Designing a nanobody against a bacterial acyl carrier protein domain

The target was a bacterial protein containing a phosphopantetheine-binding acyl carrier protein (ACP) domain.

Target sequence: MTQTTYTAANISRIIKNYIIQEFMYDRVATDLTIDTLLIEEGIIDSMGIFRLITFLEEQFGFTIKPEEVVLESFETITAITGLVKTHLT

The binder was a nanobody of 120 residues, numbered sequentially along the chain rather than by an antibody scheme.

Starting nanobody sequence: EVQLAESGGGLVEPGGSLRLSCAASGRDISDGFLGWGRQAPGKQRELVATILPGGLSNYVDSVKGRFTISRDNAKNTVYLQMNSLKPEDTAVYYCNAVTRVGIGRWEESWGQGTQVTVSS

The two are predicted to dock like this:
């Protein structure tokens, strides 16, 4: 069974590509890693968080809970991947 | 539709304090991304403080340690405590809310603004 099953690597790749496309269009994306501190480095601001949430909900078919909208959930691609995985199990 | 009403602005001396309040009506804002923006004469509006639905606050460097955003979901209200005010903080301050209206859909609302003037 291989269709519509997301691995952590597939989820991370999808999220990384979105962040590069939407928030880093003016610069070389080779500096972005799965552990880059997205908020502290200014890659994503508060307007960016709700745009990212919109993408995640549409891409992966879930609705984020308000209590999940914390720094821990969005500080890195690794954290965002973990959040998505909790909704896909 | 969310409607936002700011209060608490005024004239204050450098080093003084003010507390801004923003009462929301029309919808519950407890799932919202809330914030305070400001617009000084001749400048673009900038968000200076934000608070996530989960309670995490973020500030621009120029106000860190001096401003504190908070929310009271039971009263549908967001606050900005401003301490150690400086002349460069002079601006119209606007309340901001981004609230869910559907799956992947958000509505952004701004208040009418309240004037804060820091002058000797």

The site on the target comprised helical residues S46, M47, I49, F50, I53, T54, E57, E58, P66 and L71, together with loop residues G61, F62, T63, I64, V69 and V70. All structures and binding effects described here were computed, not measured. Each design was made from, and compared with, the best one so far, called the reference. The first reference was the starting nanobody, which could not be placed reliably on the target.

1. The first design changed L to P at position 52 and P to Y at position 53, both in CDR2, and predicted affinity decreased. Neither it nor the reference had a dependable binding mode, so contacts could not explain the difference. Moving a proline shifts the point at which a backbone is restrained, which may have reshaped the loop. The starting sequence remained the reference.

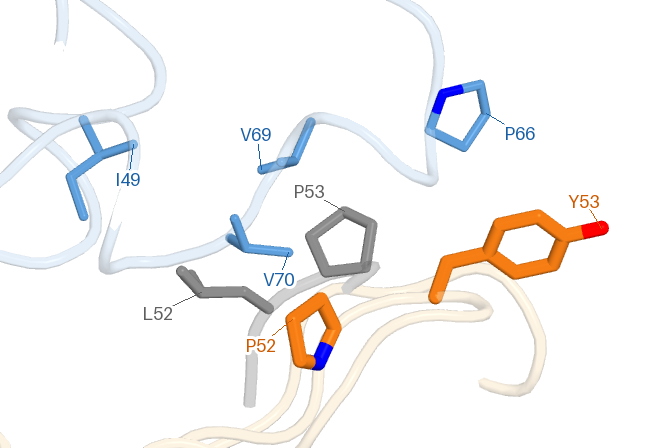
L to P at position 52 and P to Y at position 53, near target I49, P66, V69 and V70, with old side chains gray, new ones orange and target residues blue. The close-ups each come from a single predicted structure, whose polar contacts are dashed; the description keeps to bonds found in a majority of the models.

2. Changing P to R at position 53 and G to L at position 54 was predicted to be deleterious. This replaced the two most conformationally distinctive amino acids, rigid proline and permissive glycine, at neighboring CDR2 positions. The placement on the target stayed uncertain, leaving no contact to blame, and the pair was dropped.

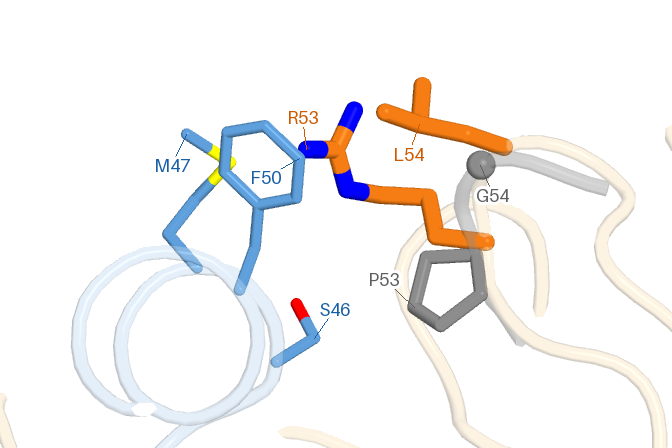
P to R at position 53 and G to L at position 54, with the old binder laid onto the new pose near target S46, M47 and F50.

3. A single mutation, G to Y at position 54, underperformed in silico and was not kept. Again there was no trustworthy complex to inspect. Glycine can adopt backbone angles that are costly for other residues, and the loop may have needed that freedom or lacked room for a ring.

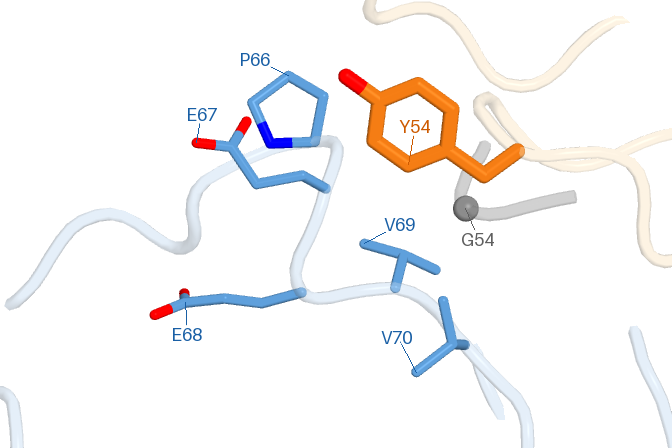
G to Y at position 54, near target P66, E67, E68, V69 and V70.

4. With L to I at position 56 in CDR2 and R to K at position 105 in CDR3, the modelled interface improved greatly. A well-defined complex appeared, in which binder I56 rested against target V70 and L71 while binder K105 formed a salt bridge with target E58. Both pairings made chemical sense: a branched hydrocarbon met aliphatic side chains, and an amine met a carboxylate. Yet leucine and arginine offer much the same chemistry, so the size of the gain was hard to explain, and it could not be assigned to either mutation. This design became the reference.

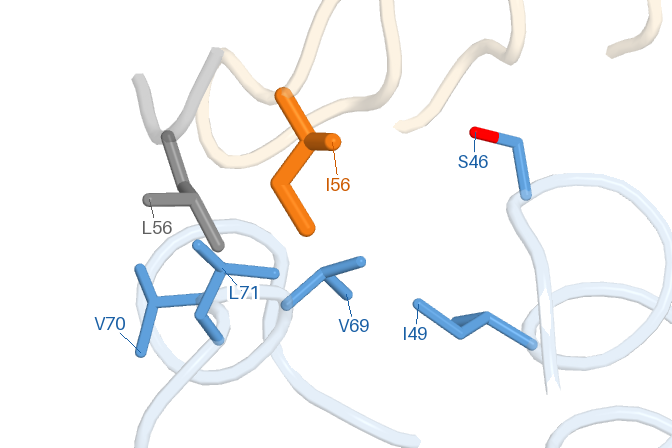
L to I at position 56, near target S46, I49, V69, V70 and L71.

5. Next came I back to L at position 56, with W to Y at position 106 in CDR3. Predicted affinity fell sharply, and the defined binding mode was lost. In the reference, binder W106 lay against target F50 and hydrogen-bonded to target T54, a dual role suited to an indole, with its broad face and polar NH. Tyrosine is smaller and places its polar group differently. Either that change or the loss of the I56 fit against target V70 and L71 could have been responsible, and both reference residues were retained.

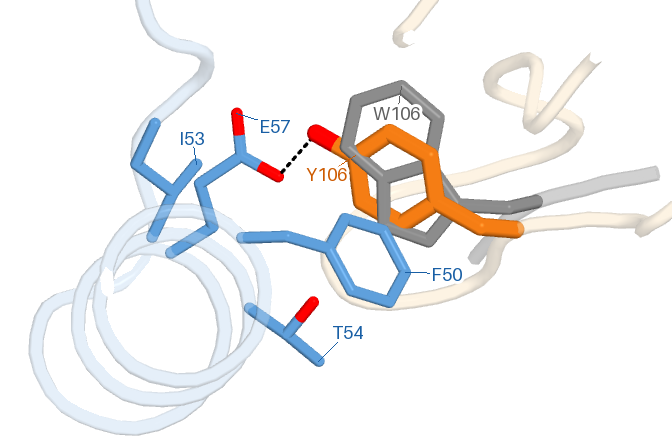
W to Y at position 106, near target F50, I53, T54 and E57.

6. Mutating V to L at position 98 in CDR3 was predicted to be beneficial. Both side chains contacted target F50, but leucine reaches farther and probably fitted the ring better. CDR2 also gained contacts with target S46, a hydrogen bond from binder T50 and packing from binder N58, suggesting that the nanobody had settled slightly differently. L98 was carried forward in the new reference.

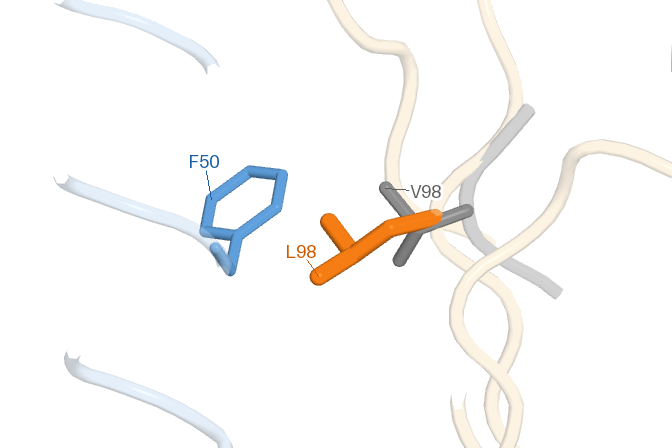
V to L at position 98, beside target F50.

7. Two CDR3 mutations, I to N at position 103 and G to N at position 104, made the modelled interface deteriorate severely. Binder I103 had lain across target E57, G61 and T63, and the G104 backbone had hydrogen-bonded to E57. The asparagines only brushed this surface. Binder R100 also lost its contact with target T63 and its hydrogen bond to the I64 backbone, and binder G54 lost its backbone bond to target P66. Although binder L98 picked up target M47, the more polar CDR3 tip seemed to sit poorly, and the reference stood.

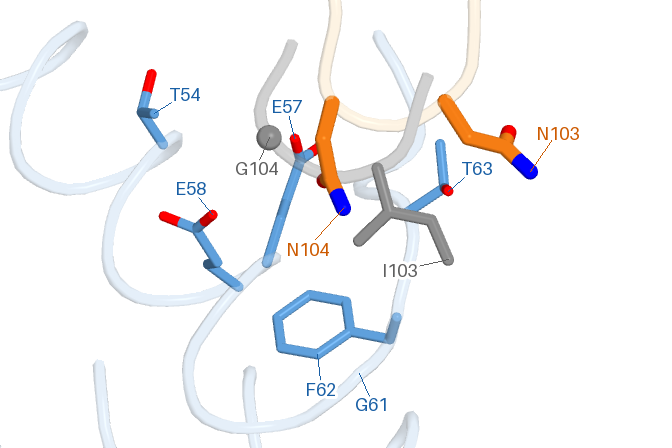
I to N at position 103 and G to N at position 104, near target T54, E57, E58, G61, F62 and T63.

8. The combination of N to D at position 58 and I to W at position 103 underperformed badly in silico. Binder N58 had packed against target S46, whereas D58 put a negative charge close to target D45. W103, for all its size, merely grazed target E57, G61, F62 and T63. Hydrogen bonds from binder G54, R100 and G104 to target P66, I64 and E57, respectively, disappeared. Repulsion and poor fit were both plausible causes, and neither mutation was kept.

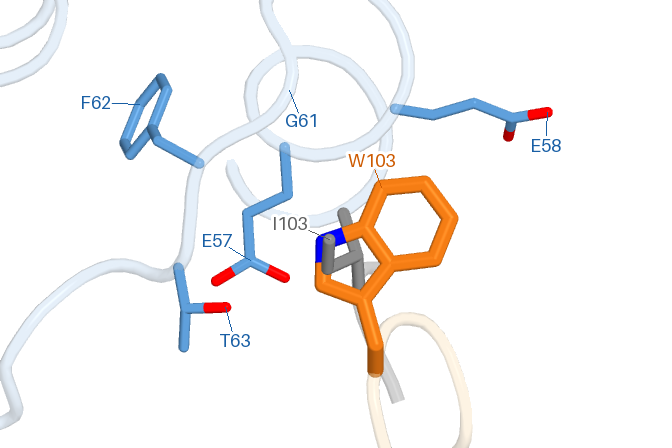
I to W at position 103, near target E57, E58, G61, F62 and T63.

9. On its own, I to Y at position 103 was predicted to be strongly deleterious. The tyrosine packed against target G61 and F62 but gave up the isoleucine's contacts with E57 and T63, and the backbone bond between binder G54 and target P66 was lost again. This isolated a preference at position 103. Taken with the asparagine and tryptophan designs, it suggested that this patch suited a compact, branched hydrophobe, so I103 stayed.

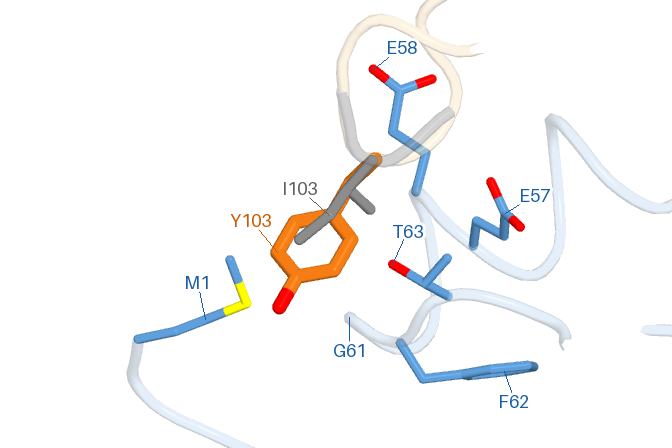
I to Y at position 103, near target E57, E58, G61, F62 and T63.

10. When G to A at position 54 was paired with R to G at position 100, predicted affinity dropped steeply and the complex became ill-defined. In the reference, binder G54 made backbone hydrogen bonds with target P66 and V69, a close approach that even a methyl group might disturb. Binder R100 formed a salt bridge with target E57, lay against T63 and hydrogen-bonded to the I64 backbone, all of which call for a side chain that glycine lacks. The two effects could not be separated, and the design was set aside.

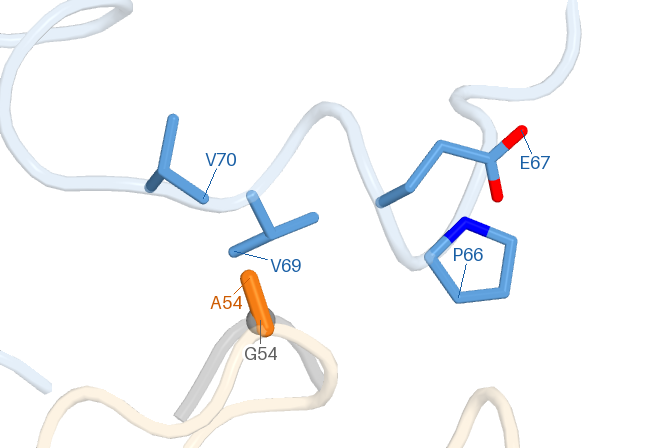
G to A at position 54, with the variant laid onto the earlier design's pose near target P66, E67, V69 and V70.

11. In CDR1, D to F at position 31 and F to L at position 33 caused the modelled interface to deteriorate. Binder F31 packed against target P66 and V69, where the aspartate had only skimmed P66. Binder L33 kept target F50 but exchanged I53 for M47. CDR2 gained contacts with target D45, I49 and F50, while binder G54 lost its bond to P66. The added packing brought no net benefit, perhaps because the ring of F33 suited target F50 and I53 better. The reference was unchanged.

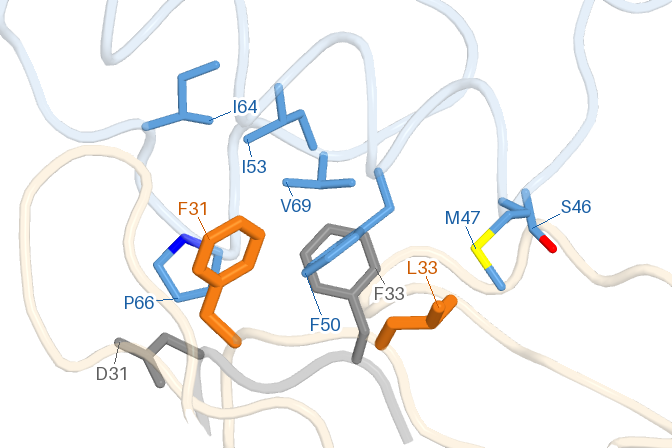
D to F at position 31 and F to L at position 33, near target M47, F50, I53, P66 and V69.

12. Replacing G with R at position 104 produced a large decrease in predicted affinity. Despite the acidic neighborhood, the arginine made no salt bridge, instead lying against target E57 and hydrogen-bonding to its backbone. Binder I103 lost E57, and binder R100 and G54 lost their bonds to target I64 and P66, although framework L47 gained contact with target M47. The long side chain probably displaced its neighbors, and glycine was retained.

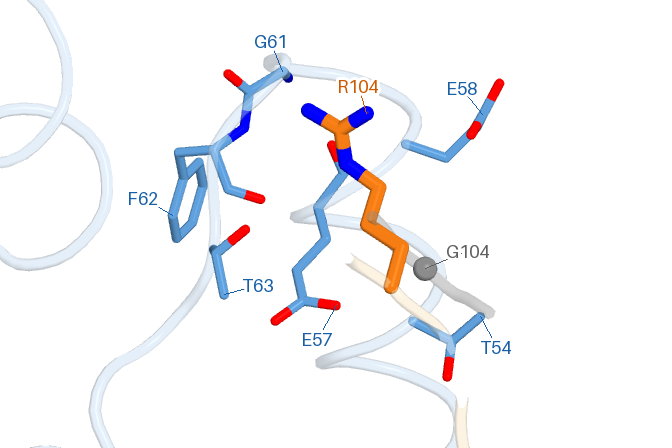
G to R at position 104, near target T54, E57, E58, G61, F62 and T63.

13. A design with G to R at position 54 and I to L at position 103 underperformed by a wide margin in silico and was discarded. It had no reliable placement on the target. The arginine introduced bulk where binder G54 had met the backbone of target P66 and V69, while leucine moved the branch point of the side chain that had covered target E57, G61 and T63. Either might have mattered, so leucine alone remained untested at position 103.

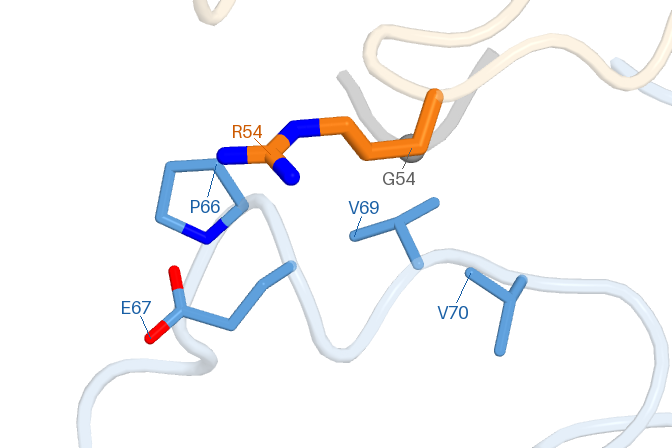
G to R at position 54, near target P66, E67, V69 and V70.

14. With S to T at position 57 and N to G at position 58, both in CDR2, predicted affinity increased. Binder S57 had made no persistent contact and N58 had packed against target S46; T57 and G58 each touched S46 only lightly. The gains lay nearby, where binder T50 now met target M47 and binder I56 reached target I49. Removing the asparagine side chain may have let the loop settle, although the threonine could also have contributed. The bond between binder G54 and target P66 vanished here too, so it was evidently dispensable. This design became the reference.

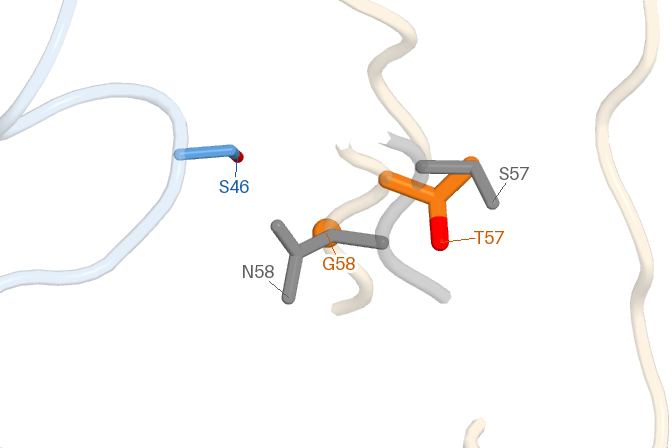
S to T at position 57 and N to G at position 58, beside target S46.

15. Mutating D to L at position 31 and G to E at position 55 was predicted to be highly deleterious. Binder L31 simply packed against target P66, as D31 did in this reference. Binder G55 had lightly touched target V69, whereas E55 found no lasting partner. Binder I56 gained contact with V69, but G54 lost its backbone hydrogen bond to that residue. A distorted CDR2 turn was a reasonable, though unproven, explanation, and neither mutation was carried forward.

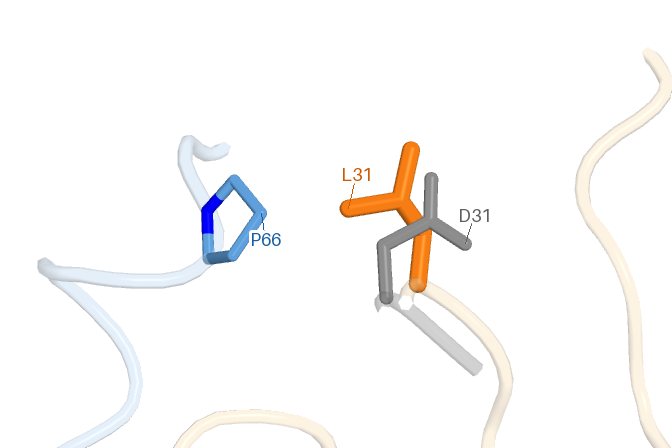
D to L at position 31, beside target P66.

16. After T to L at position 50 in CDR2 and G to K at position 102 in CDR3, the modelled interface deteriorated markedly. Binder L50 packed against target S46 and M47 but had no hydroxyl to preserve the threonine's hydrogen bond to S46. Binder G102 had grazed target E57, yet K102 made no stable contact despite its complementary charge. Binder D31 also came away from target P66. The lost hydrogen bond or a less flexible CDR3 may have contributed, and the reference held.

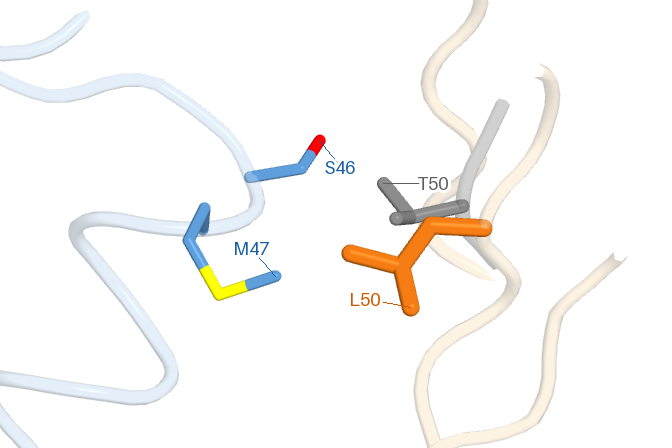
T to L at position 50, beside target S46 and M47.

17. Changing P to F at position 53 and G to E at position 58 decreased predicted affinity. Binder F53 kept the proline's contacts with target P66 and V69 and added I53. Binder E58, where glycine had hardly touched target S46, hydrogen-bonded to its side chain and backbone, but also pressed a carboxylate against target D45. The surrounding packing was reshuffled, with binder F33 exchanging target I53 for M47 and binder L52 exchanging target S46 for F50. As with aspartate at position 58, repulsion was a suspect, though so was loss of the proline's rigidity. The design was not adopted.

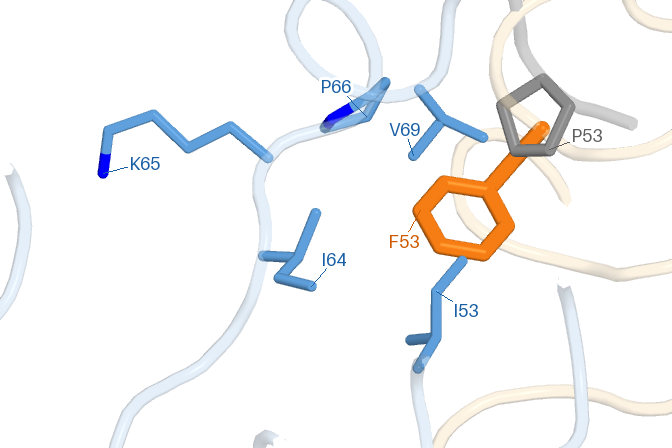
P to F at position 53, near target I53, I64, K65, P66 and V69.

18. The pair L to F at position 52 and G to A at position 104 was predicted to be roughly neutral. Binder F52 kept the leucine's contacts with target S46, I49 and V69 and added F50. Binder A104 preserved the backbone bond to target E57 and packed against T54, E57 and E58, suggesting room for a methyl group where arginine had been costly. Binder F33 and I56 both gained target V69. However, binder R100 lost its bond to target I64, and binder K105 its salt bridge with target E58. Gains and losses apparently balanced, and the reference was kept.

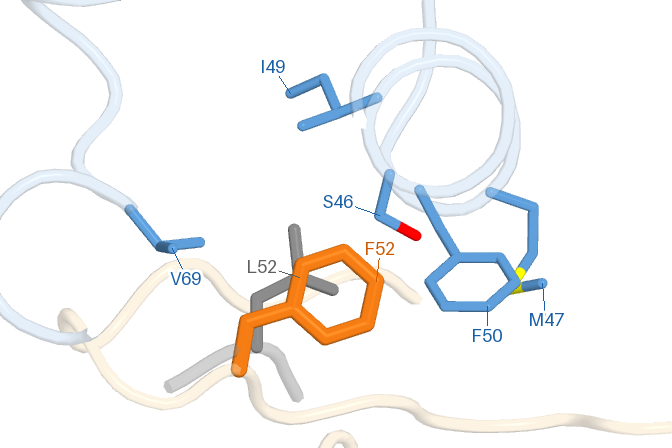
L to F at position 52, near target S46, M47, I49, F50 and V69.

The best design overall was number 14, which greatly outperformed the starting nanobody in silico and had a confidently predicted interface. It carried L to I at position 56, S to T at position 57, N to G at position 58, V to L at position 98 and R to K at position 105.

Final nanobody sequence: EVQLAESGGGLVEPGGSLRLSCAASGRDISDGFLGWGRQAPGKQRELVATILPGGITGYVDSVKGRFTISRDNAKNTVYLQMNSLKPEDTAVYYCNALTRVGIGKWEESWGQGTQVTVSS

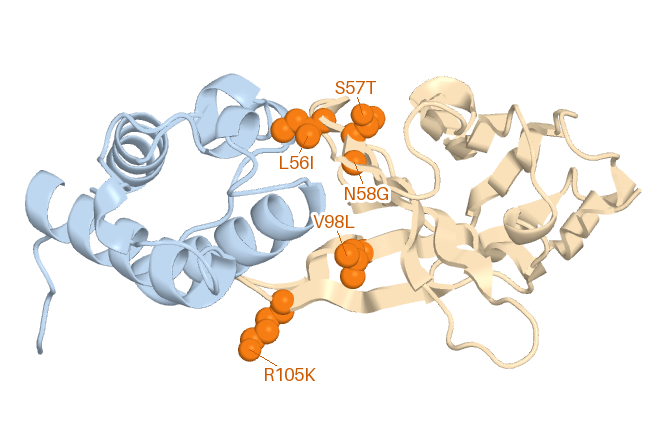
The final complex, with the target pale blue, the binder pale orange and the side chains that differ from the start as orange spheres.

For this target, the predictions favored close hydrophobic packing flanked by specific polar contacts. Target F50 was covered by aromatic binder residues F33 and W106, the latter also bonding to target T54, and by binder position 98, where leucine was preferred to valine. Aliphatic binder residues L52, P53 and I56 covered the patch formed by target I49, P66, V69, V70 and L71. Target M47 met binder L47 and T50, whose hydroxyl bonded to target S46. On the acidic side, binder R100 and K105 paired with target E57 and E58, while the compact I103 lay across target E57, G61 and T63.

The predictions also favored glycine at binder position 54, against the backbone of target V69, and a small residue at position 104. They argued against aromatic or polar replacements at position 103, acidic residues at position 58 near target D45, and long charged side chains in place of the loop glycines, although much of that evidence came from paired mutations. Extra contacts did not reliably raise predicted affinity, and every improvement came from modest changes in side-chain size or shape.